# Refining a minibinder against a Prauserella flavalba protein

Our target was the HTH araC/xylS-type domain-containing protein from Prauserella flavalba.

Target sequence: MERCPRAGSGSLTEIAGAVGLTRLALHDAFREHCGMTPQQYLRLVRLDGVRADLLAAPLAGVTIDEVALRWGFAHNRAFLLWYRERFGEWPAQTLRR

Starting binder: QQLSVRERFFEIMEKILKRNFIEKFKKKLGVKDEDFELTEEEQKEIDKKVKKSMKKIKKIIFA

Here is the predicted structure of the unmutated complex.
Amino acid sequence: MERCPRAGSGSLTEIAGAVGLTRLALHDAFREHCGMTPQQYLRLVRLDGVRADLLAAPLAGVTIDEVALRWGFAHNRAFLLWYRERFGEWPAQTLRR
Amino acid sequence: QQLSVRERFFEIMEKILKRNFIEKFKKKLGVKDEDFELTEEEQKEIDKKVKKSMKKIKKIIFA
Repeated sequence: MERCPRAGSGSLTEIAGAVGLTRLALHDAFREHCGMTPQQYLRLVRLDGVRADLLAAPLAGVTIDEVALRWGFAHNRAFLLWYRERFGEWPAQTLRR
Repeated sequence: QQLSVRERFFEIMEKILKRNFIEKFKKKLGVKDEDFELTEEEQKEIDKKVKKSMKKIKKIIFA
């Protein structure tokens, strides 16, 4: 038997399971309310969390790697492009503010 | 007023949960959709369940 197909799924799968909803029900509701998938919306929430943490910690010696990981991102090209797309600057620029 | 992305996410989640609990409650009672109204006590109970579920969601997201 291969690994469980749902093992290691993102936070959305955990959220759905915890509250007794299907992922499909969540998807349909988010499409209805805002025209986005719940995954897309949750990514924006997490990016905002990263930015807030970077702005709050200029003296704490926080690395971008640590903050990104806390919010469920790998510090890779996809994360950097998503961050820049949303905020118009790279995470390193936010940290140096 | 204008809600942050985070606030809007939880607003949508709260609405979804509330609708889900109300539908389960209606099925439990066997009532028809068009004549169903919650009592004040039933509304409070549903709100309590929604708050409990929202705490779980926040723990998953904000670990």

Every structure and binding outcome here was predicted by computation, and none was measured.

## 1. Positions 9 and 13

The first mutant carried two changes in the binder's first helix, F to L at position 9 and M to W at position 13. Its predicted affinity trailed that of the parent, meaning the best design so far. F9 had packed against target F30, Y41, L42 and V45, and M13 against target I15, L26 and F30. Shrinking one side chain and enlarging the other may have spoiled that fit, but the mutant could not be placed reliably on the target.

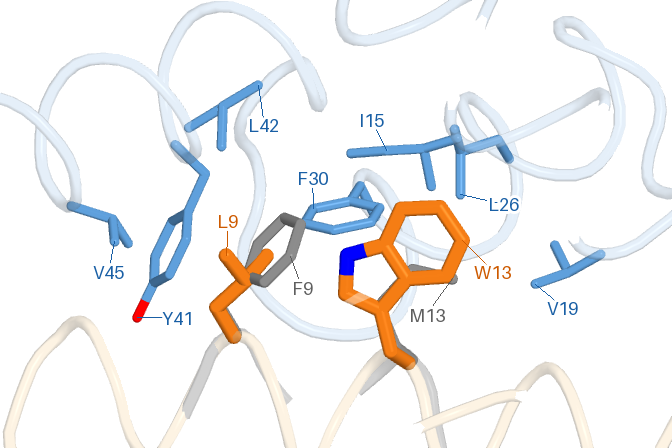
F to L at position 9 and M to W at position 13, with old side chains gray, new ones orange and target residues, including F30 and Y41, blue. These views use one predicted model apiece and draw its polar contacts as dashes; the text goes by what most predictions agree on, which may be fewer bonds.

## 2. Positions 17 and 60

Next came L to F at position 17 and I to L at position 60, one in each helix. Set against the parent, this mutant came out behind in modelled affinity. L17 had touched target V19, and I60 had rested on target S11, E14 and I15. Both replacements were still hydrophobic, so shape may have mattered, though there was no trustworthy bound structure to inspect.

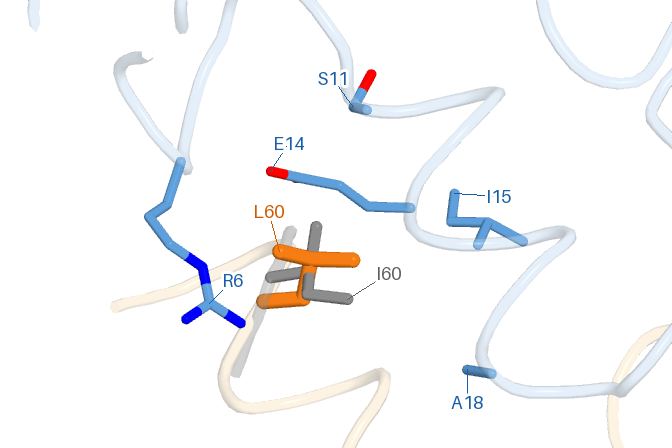
I to L at position 60, near target S11, E14 and I15.

## 3. Position 19

R to M at position 19, in the first helix, was predicted to roughly preserve affinity. Arginine had formed a salt bridge with target E32, while methionine found no lasting partner. That charge pair apparently contributed little, and the parent stayed in place.

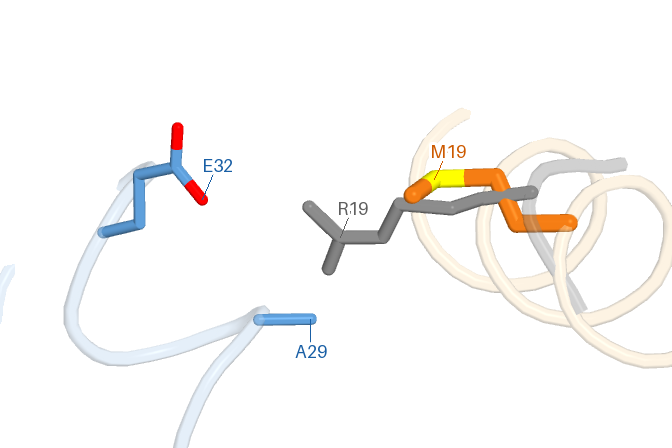
R to M at position 19, near target A29 and E32.

## 4. Positions 9 and 12

F to L at position 9 and I to R at position 12, placed together in the parent, shifted predicted binding sharply for the worse. I12 had lain against target F30, H33 and C34, sharing F30 with the binder's F9. Burying a charge there would plausibly be costly, but no dependable complex emerged, and neither change was tried alone.

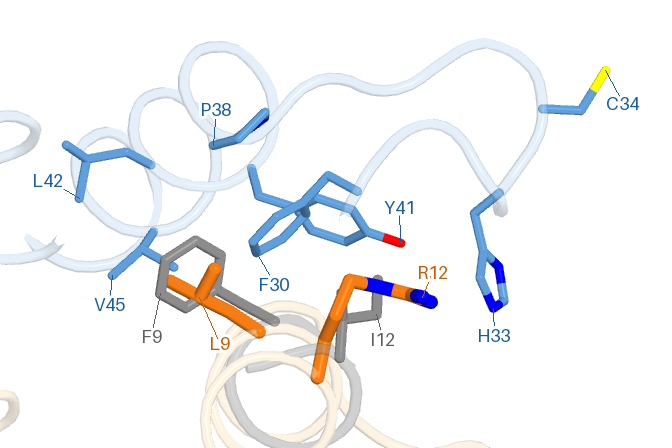
F to L at position 9 and I to R at position 12, near target F30, H33 and Y41.

## 5. Positions 18 and 20

With K to F at position 18 and N to S at position 20, the binder was expected to outbind the parent. Position 18 made no stable target contact before or after. N20 had packed against target L21, which the smaller serine only grazed, and binder I16 now reached L21 too. Perhaps serine made room for that hydrophobic contact, although we could not divide the credit. Both changes were carried forward.

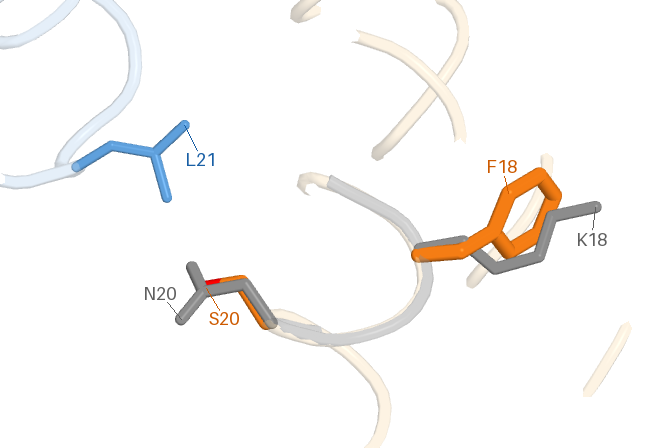
N to S at position 20 and K to F at position 18, with target L21.

## 6. Position 16

The computed affinity conferred by I to L at position 16 exceeded the parent's. Isoleucine had contacted target L21, A29 and F30; leucine kept L21 and A29 and traded F30 for A25 and L26. Nearby, binder I12 moved from target C34 to A29, while binder R6 left target V45. Leucine is the same size as isoleucine but branches farther from the backbone, which probably suited both this hollow and the helix. This mutant became the parent.

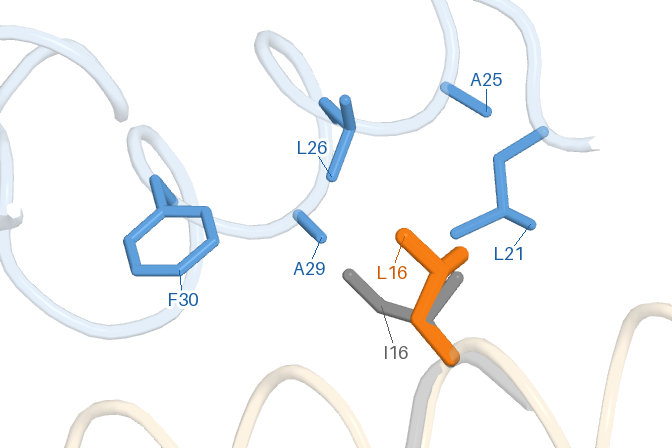
I to L at position 16, among target L21, A25, L26, A29 and F30.

## 7. Position 16

The mutant with L to G at position 16 came out far behind the parent in predicted affinity. Glycine, lacking a side chain, lost target A25 and L26 and only brushed L21 and A29. It likely left the hydrophobic hollow empty and loosened the helix as well.

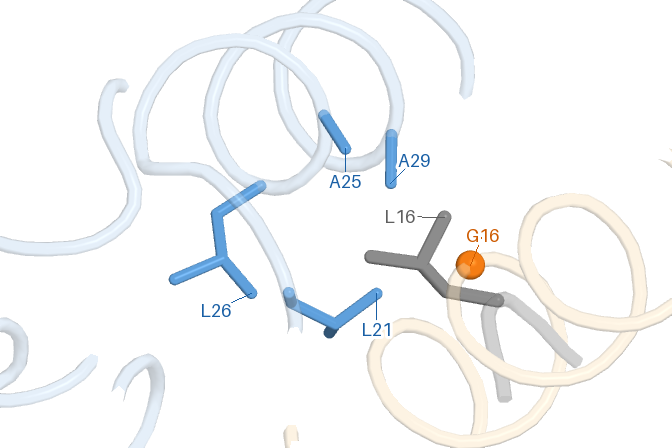
L to G at position 16, among target L21, A25, L26 and A29.

## 8. Position 17

One residue along, L to M at position 17 was predicted to reduce affinity greatly. Yet methionine met target V19 and L21 just as leucine had. The visible loss was a distant hydrogen bond from binder R8 to the backbone of target H33. A compact, branched side chain may fit better than a flexible one, but the contacts did not explain so large a drop.

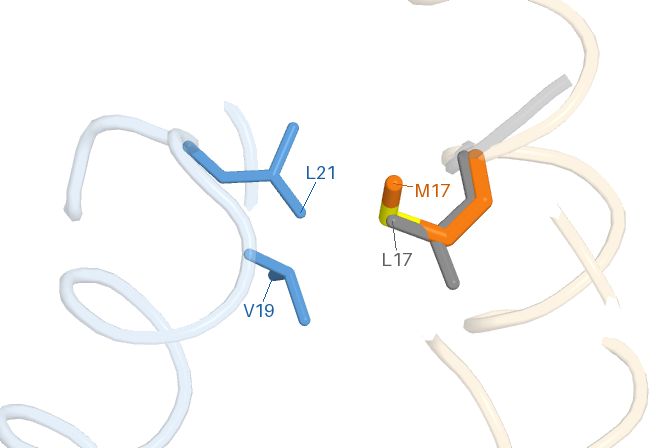
L to M at position 17, beside target V19 and L21.

## 9. Positions 5 and 61

Placed in the parent, V to A at position 5 and I to L at position 61 shifted modelled binding favorably. In the first helix, alanine kept target Y41 and V45 but released L44. In the second, leucine kept target I15, gave up L42 and made a backbone-to-backbone hydrogen bond with target R6.

The binder's own R6 gained packing and a salt bridge with target E2, plus a hydrogen bond to the backbone of target R3. Meanwhile, binder F9 lost target V45, and binder F62 lost target W71. New polar contacts with the target's N-terminal loop seemingly outweighed the lost packing. The changes, never separated, both entered the new parent.

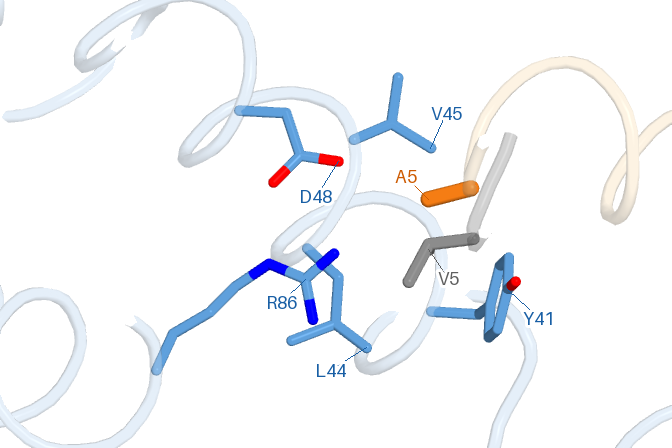
V to A at position 5, near target Y41, L44 and V45.

## 10. Position 24

With K to H at position 24, in the first helix, the binder was expected to underperform the parent. Lysine had donated a hydrogen bond to the backbone of target G20. Histidine held no steady contact, probably because it was too short to reach that loop.

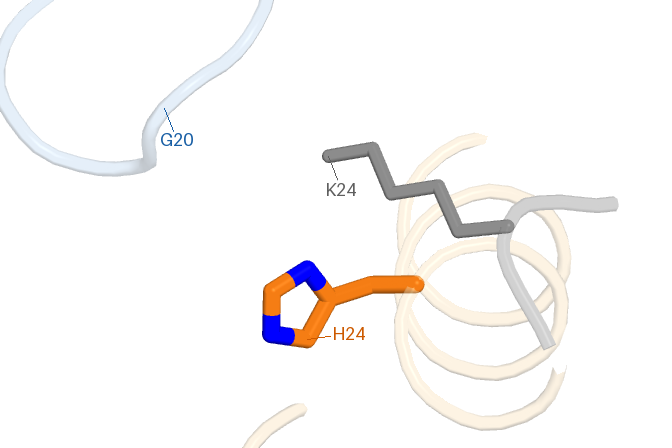
K to H at position 24, near target G20.

## 11. Positions 24 and 34

K to H at position 24 returned with E to P at position 34, and their predicted affinity fell short of the parent's. The bond to target G20 vanished again, while position 34, in the binder's loop, had no regular target partner either way. Binder R6 also lost its packing on target E2, and both it and binder F62 lost hydrogen bonds to target R3. Proline evidently offered no rescue.

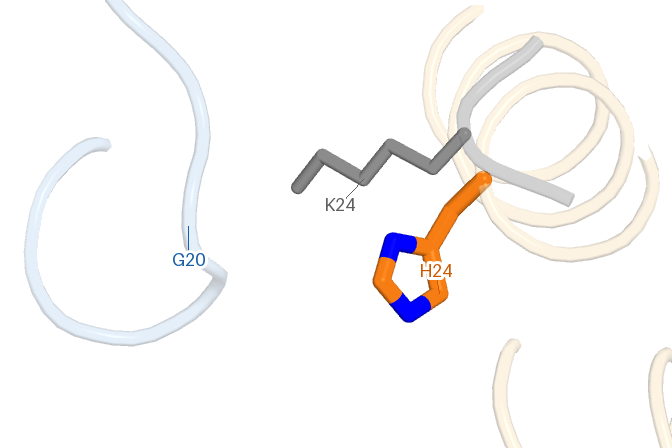
K to H at position 24, shown with target G20.

## 12. Positions 16 and 24

The mutant pairing L to I at position 16 with K to H at position 24 finished far behind the parent in computed affinity. Isoleucine kept target A29 but exchanged L21, A25 and L26 for F30. Histidine missed target G20, and binder L17 lost target L21. Together, these losses suggested a loosened hold on the target loop containing G20 and L21.

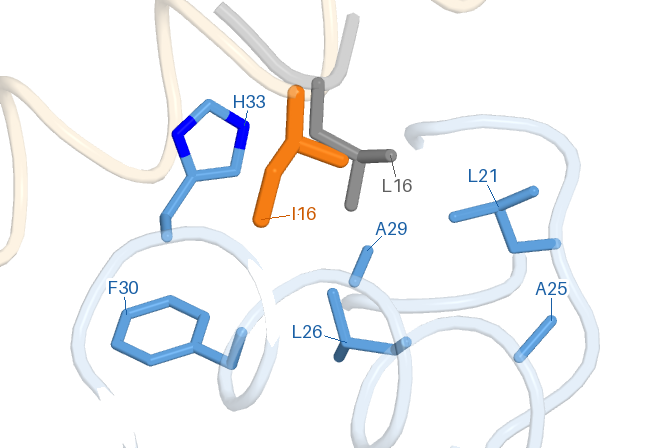
L to I at position 16, near target L21, A29 and F30.

## 13. Position 16

On its own, L to I at position 16 was predicted to lower affinity. Isoleucine again settled on target A29 and F30, and binder I12 slid back from target A29 to C34. Added contacts, such as binder K15 on target H33, did not compensate. The penalty was milder than in the previous mutant, suggesting that both changes had contributed there.

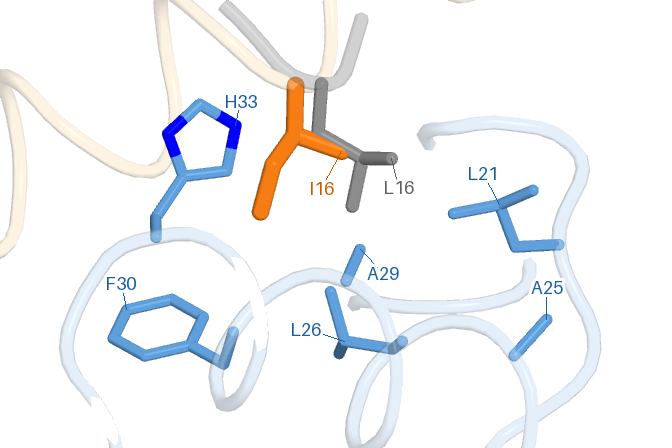
L to I at position 16, shown with target A25, L26, A29 and F30.

## 14. Positions 16 and 60

Introducing L to M at position 16 and I to L at position 60 shifted predicted binding very unfavorably. Methionine retained all of leucine's target partners, though perhaps with a different fit. L60 kept target I15 but lost packing on target E14 and the hydrogen bond between its own backbone and target R6. That cast suspicion on position 60, but neither change was isolated.

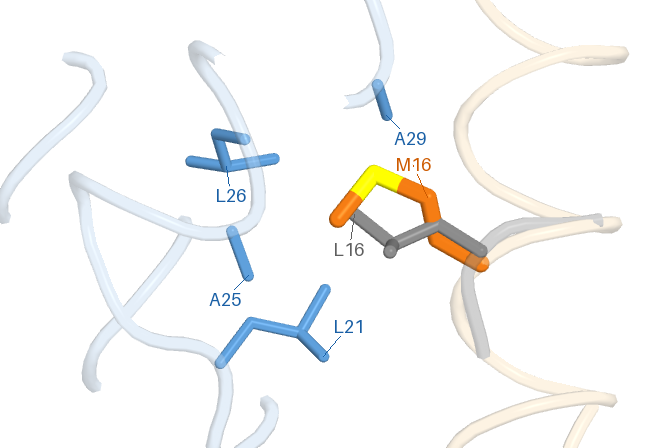
L to M at position 16, among target L21, A25, L26 and A29.

## 15. Position 63

With A to G at position 63, its last residue, the binder was expected to bind less well than the parent. Alanine had only skimmed target R3 and R6, and glycine made no lasting contact. Binder L61 also lost its backbone bond to target R6, and binder R6 its bond to target R3. A floppier tail may have unsettled this whole corner.

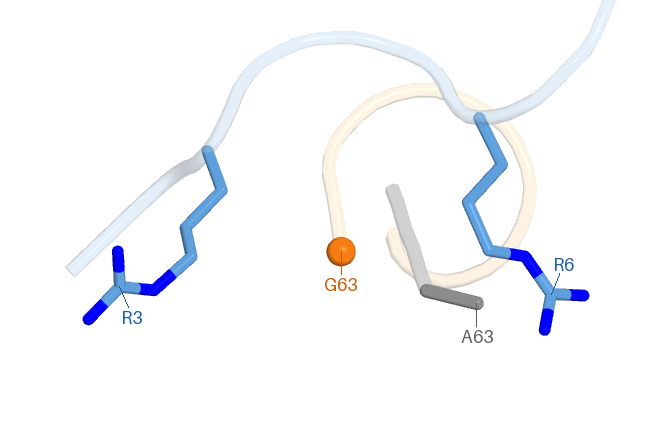
A to G at position 63, near target R3 and R6.

## 16. Position 22

The modelled affinity conferred by I to T at position 22 trailed the parent's. Neither residue consistently touched the target, yet binder R6 lost its interactions with target E2 and R3. Threonine is more polar and less comfortable in helices, so it may have disturbed the first helix. Direct contacts offered no explanation.

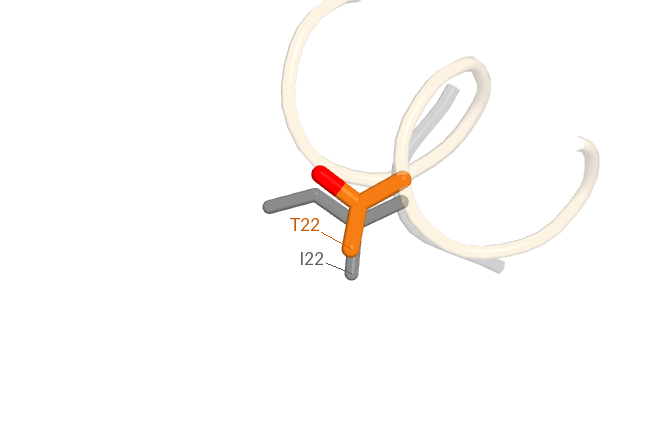
I to T at position 22, with no target residue close enough to draw.

## 17. Position 53

Set against the parent, the mutant with S to G at position 53 came out far behind in predicted affinity. Serine, in the second helix, had leaned on target V19, and glycine lost that contact. The first helix's contacts shifted too: binder M13 gained target I15 and V19, while binder L16 lost target L21. Glycine may have softened the second helix and altered how both sat.

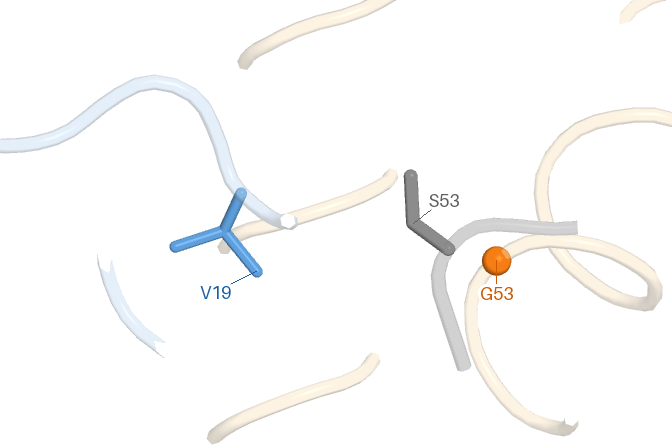
S to G at position 53, beside target V19.

## The best design and its lessons

The best design was mutant 9, with a confidently modelled interface and far better predicted binding than the start. It carried V to A at position 5, I to L at position 16, K to F at position 18, N to S at position 20 and I to L at position 61.

Final binder: QQLSARERFFEIMEKLLFRSFIEKFKKKLGVKDEDFELTEEEQKEIDKKVKKSMKKIKKILFA

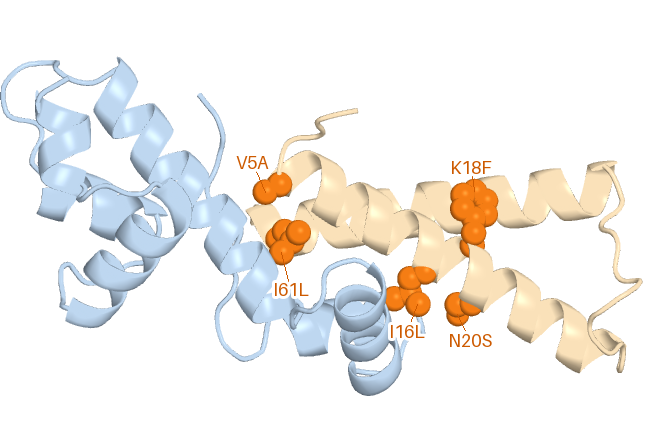
The final complex, with the target pale blue, the binder pale orange and side chains that differ from the start as orange spheres.

So what did this target want? The predictions favored a hydrophobic face, with binder F9, I12 and M13 around target F30, and binder I57, I60 and L61 around target I15. Shape mattered within that face: leucine did best at position 16, against target L21, A25, L26 and A29, and at position 17, against target V19 and L21. Small residues at binder positions 5 and 20 were favored too, though only within paired changes.

At the edges, the predictions favored a long hydrogen-bond donor at binder position 24, reaching target G20, and polar ties from binder R6 and the backbone of positions 60 to 62 to the target's N-terminal loop. The salt bridge from binder R19 looked dispensable. The binder changes to avoid were glycine at 16, 53 or 63, isoleucine at 16, methionine at 17, histidine at 24 and threonine at 22, with less direct evidence against leucine at 9 or 60, arginine at 12 and bulky aromatics at 13 or 17.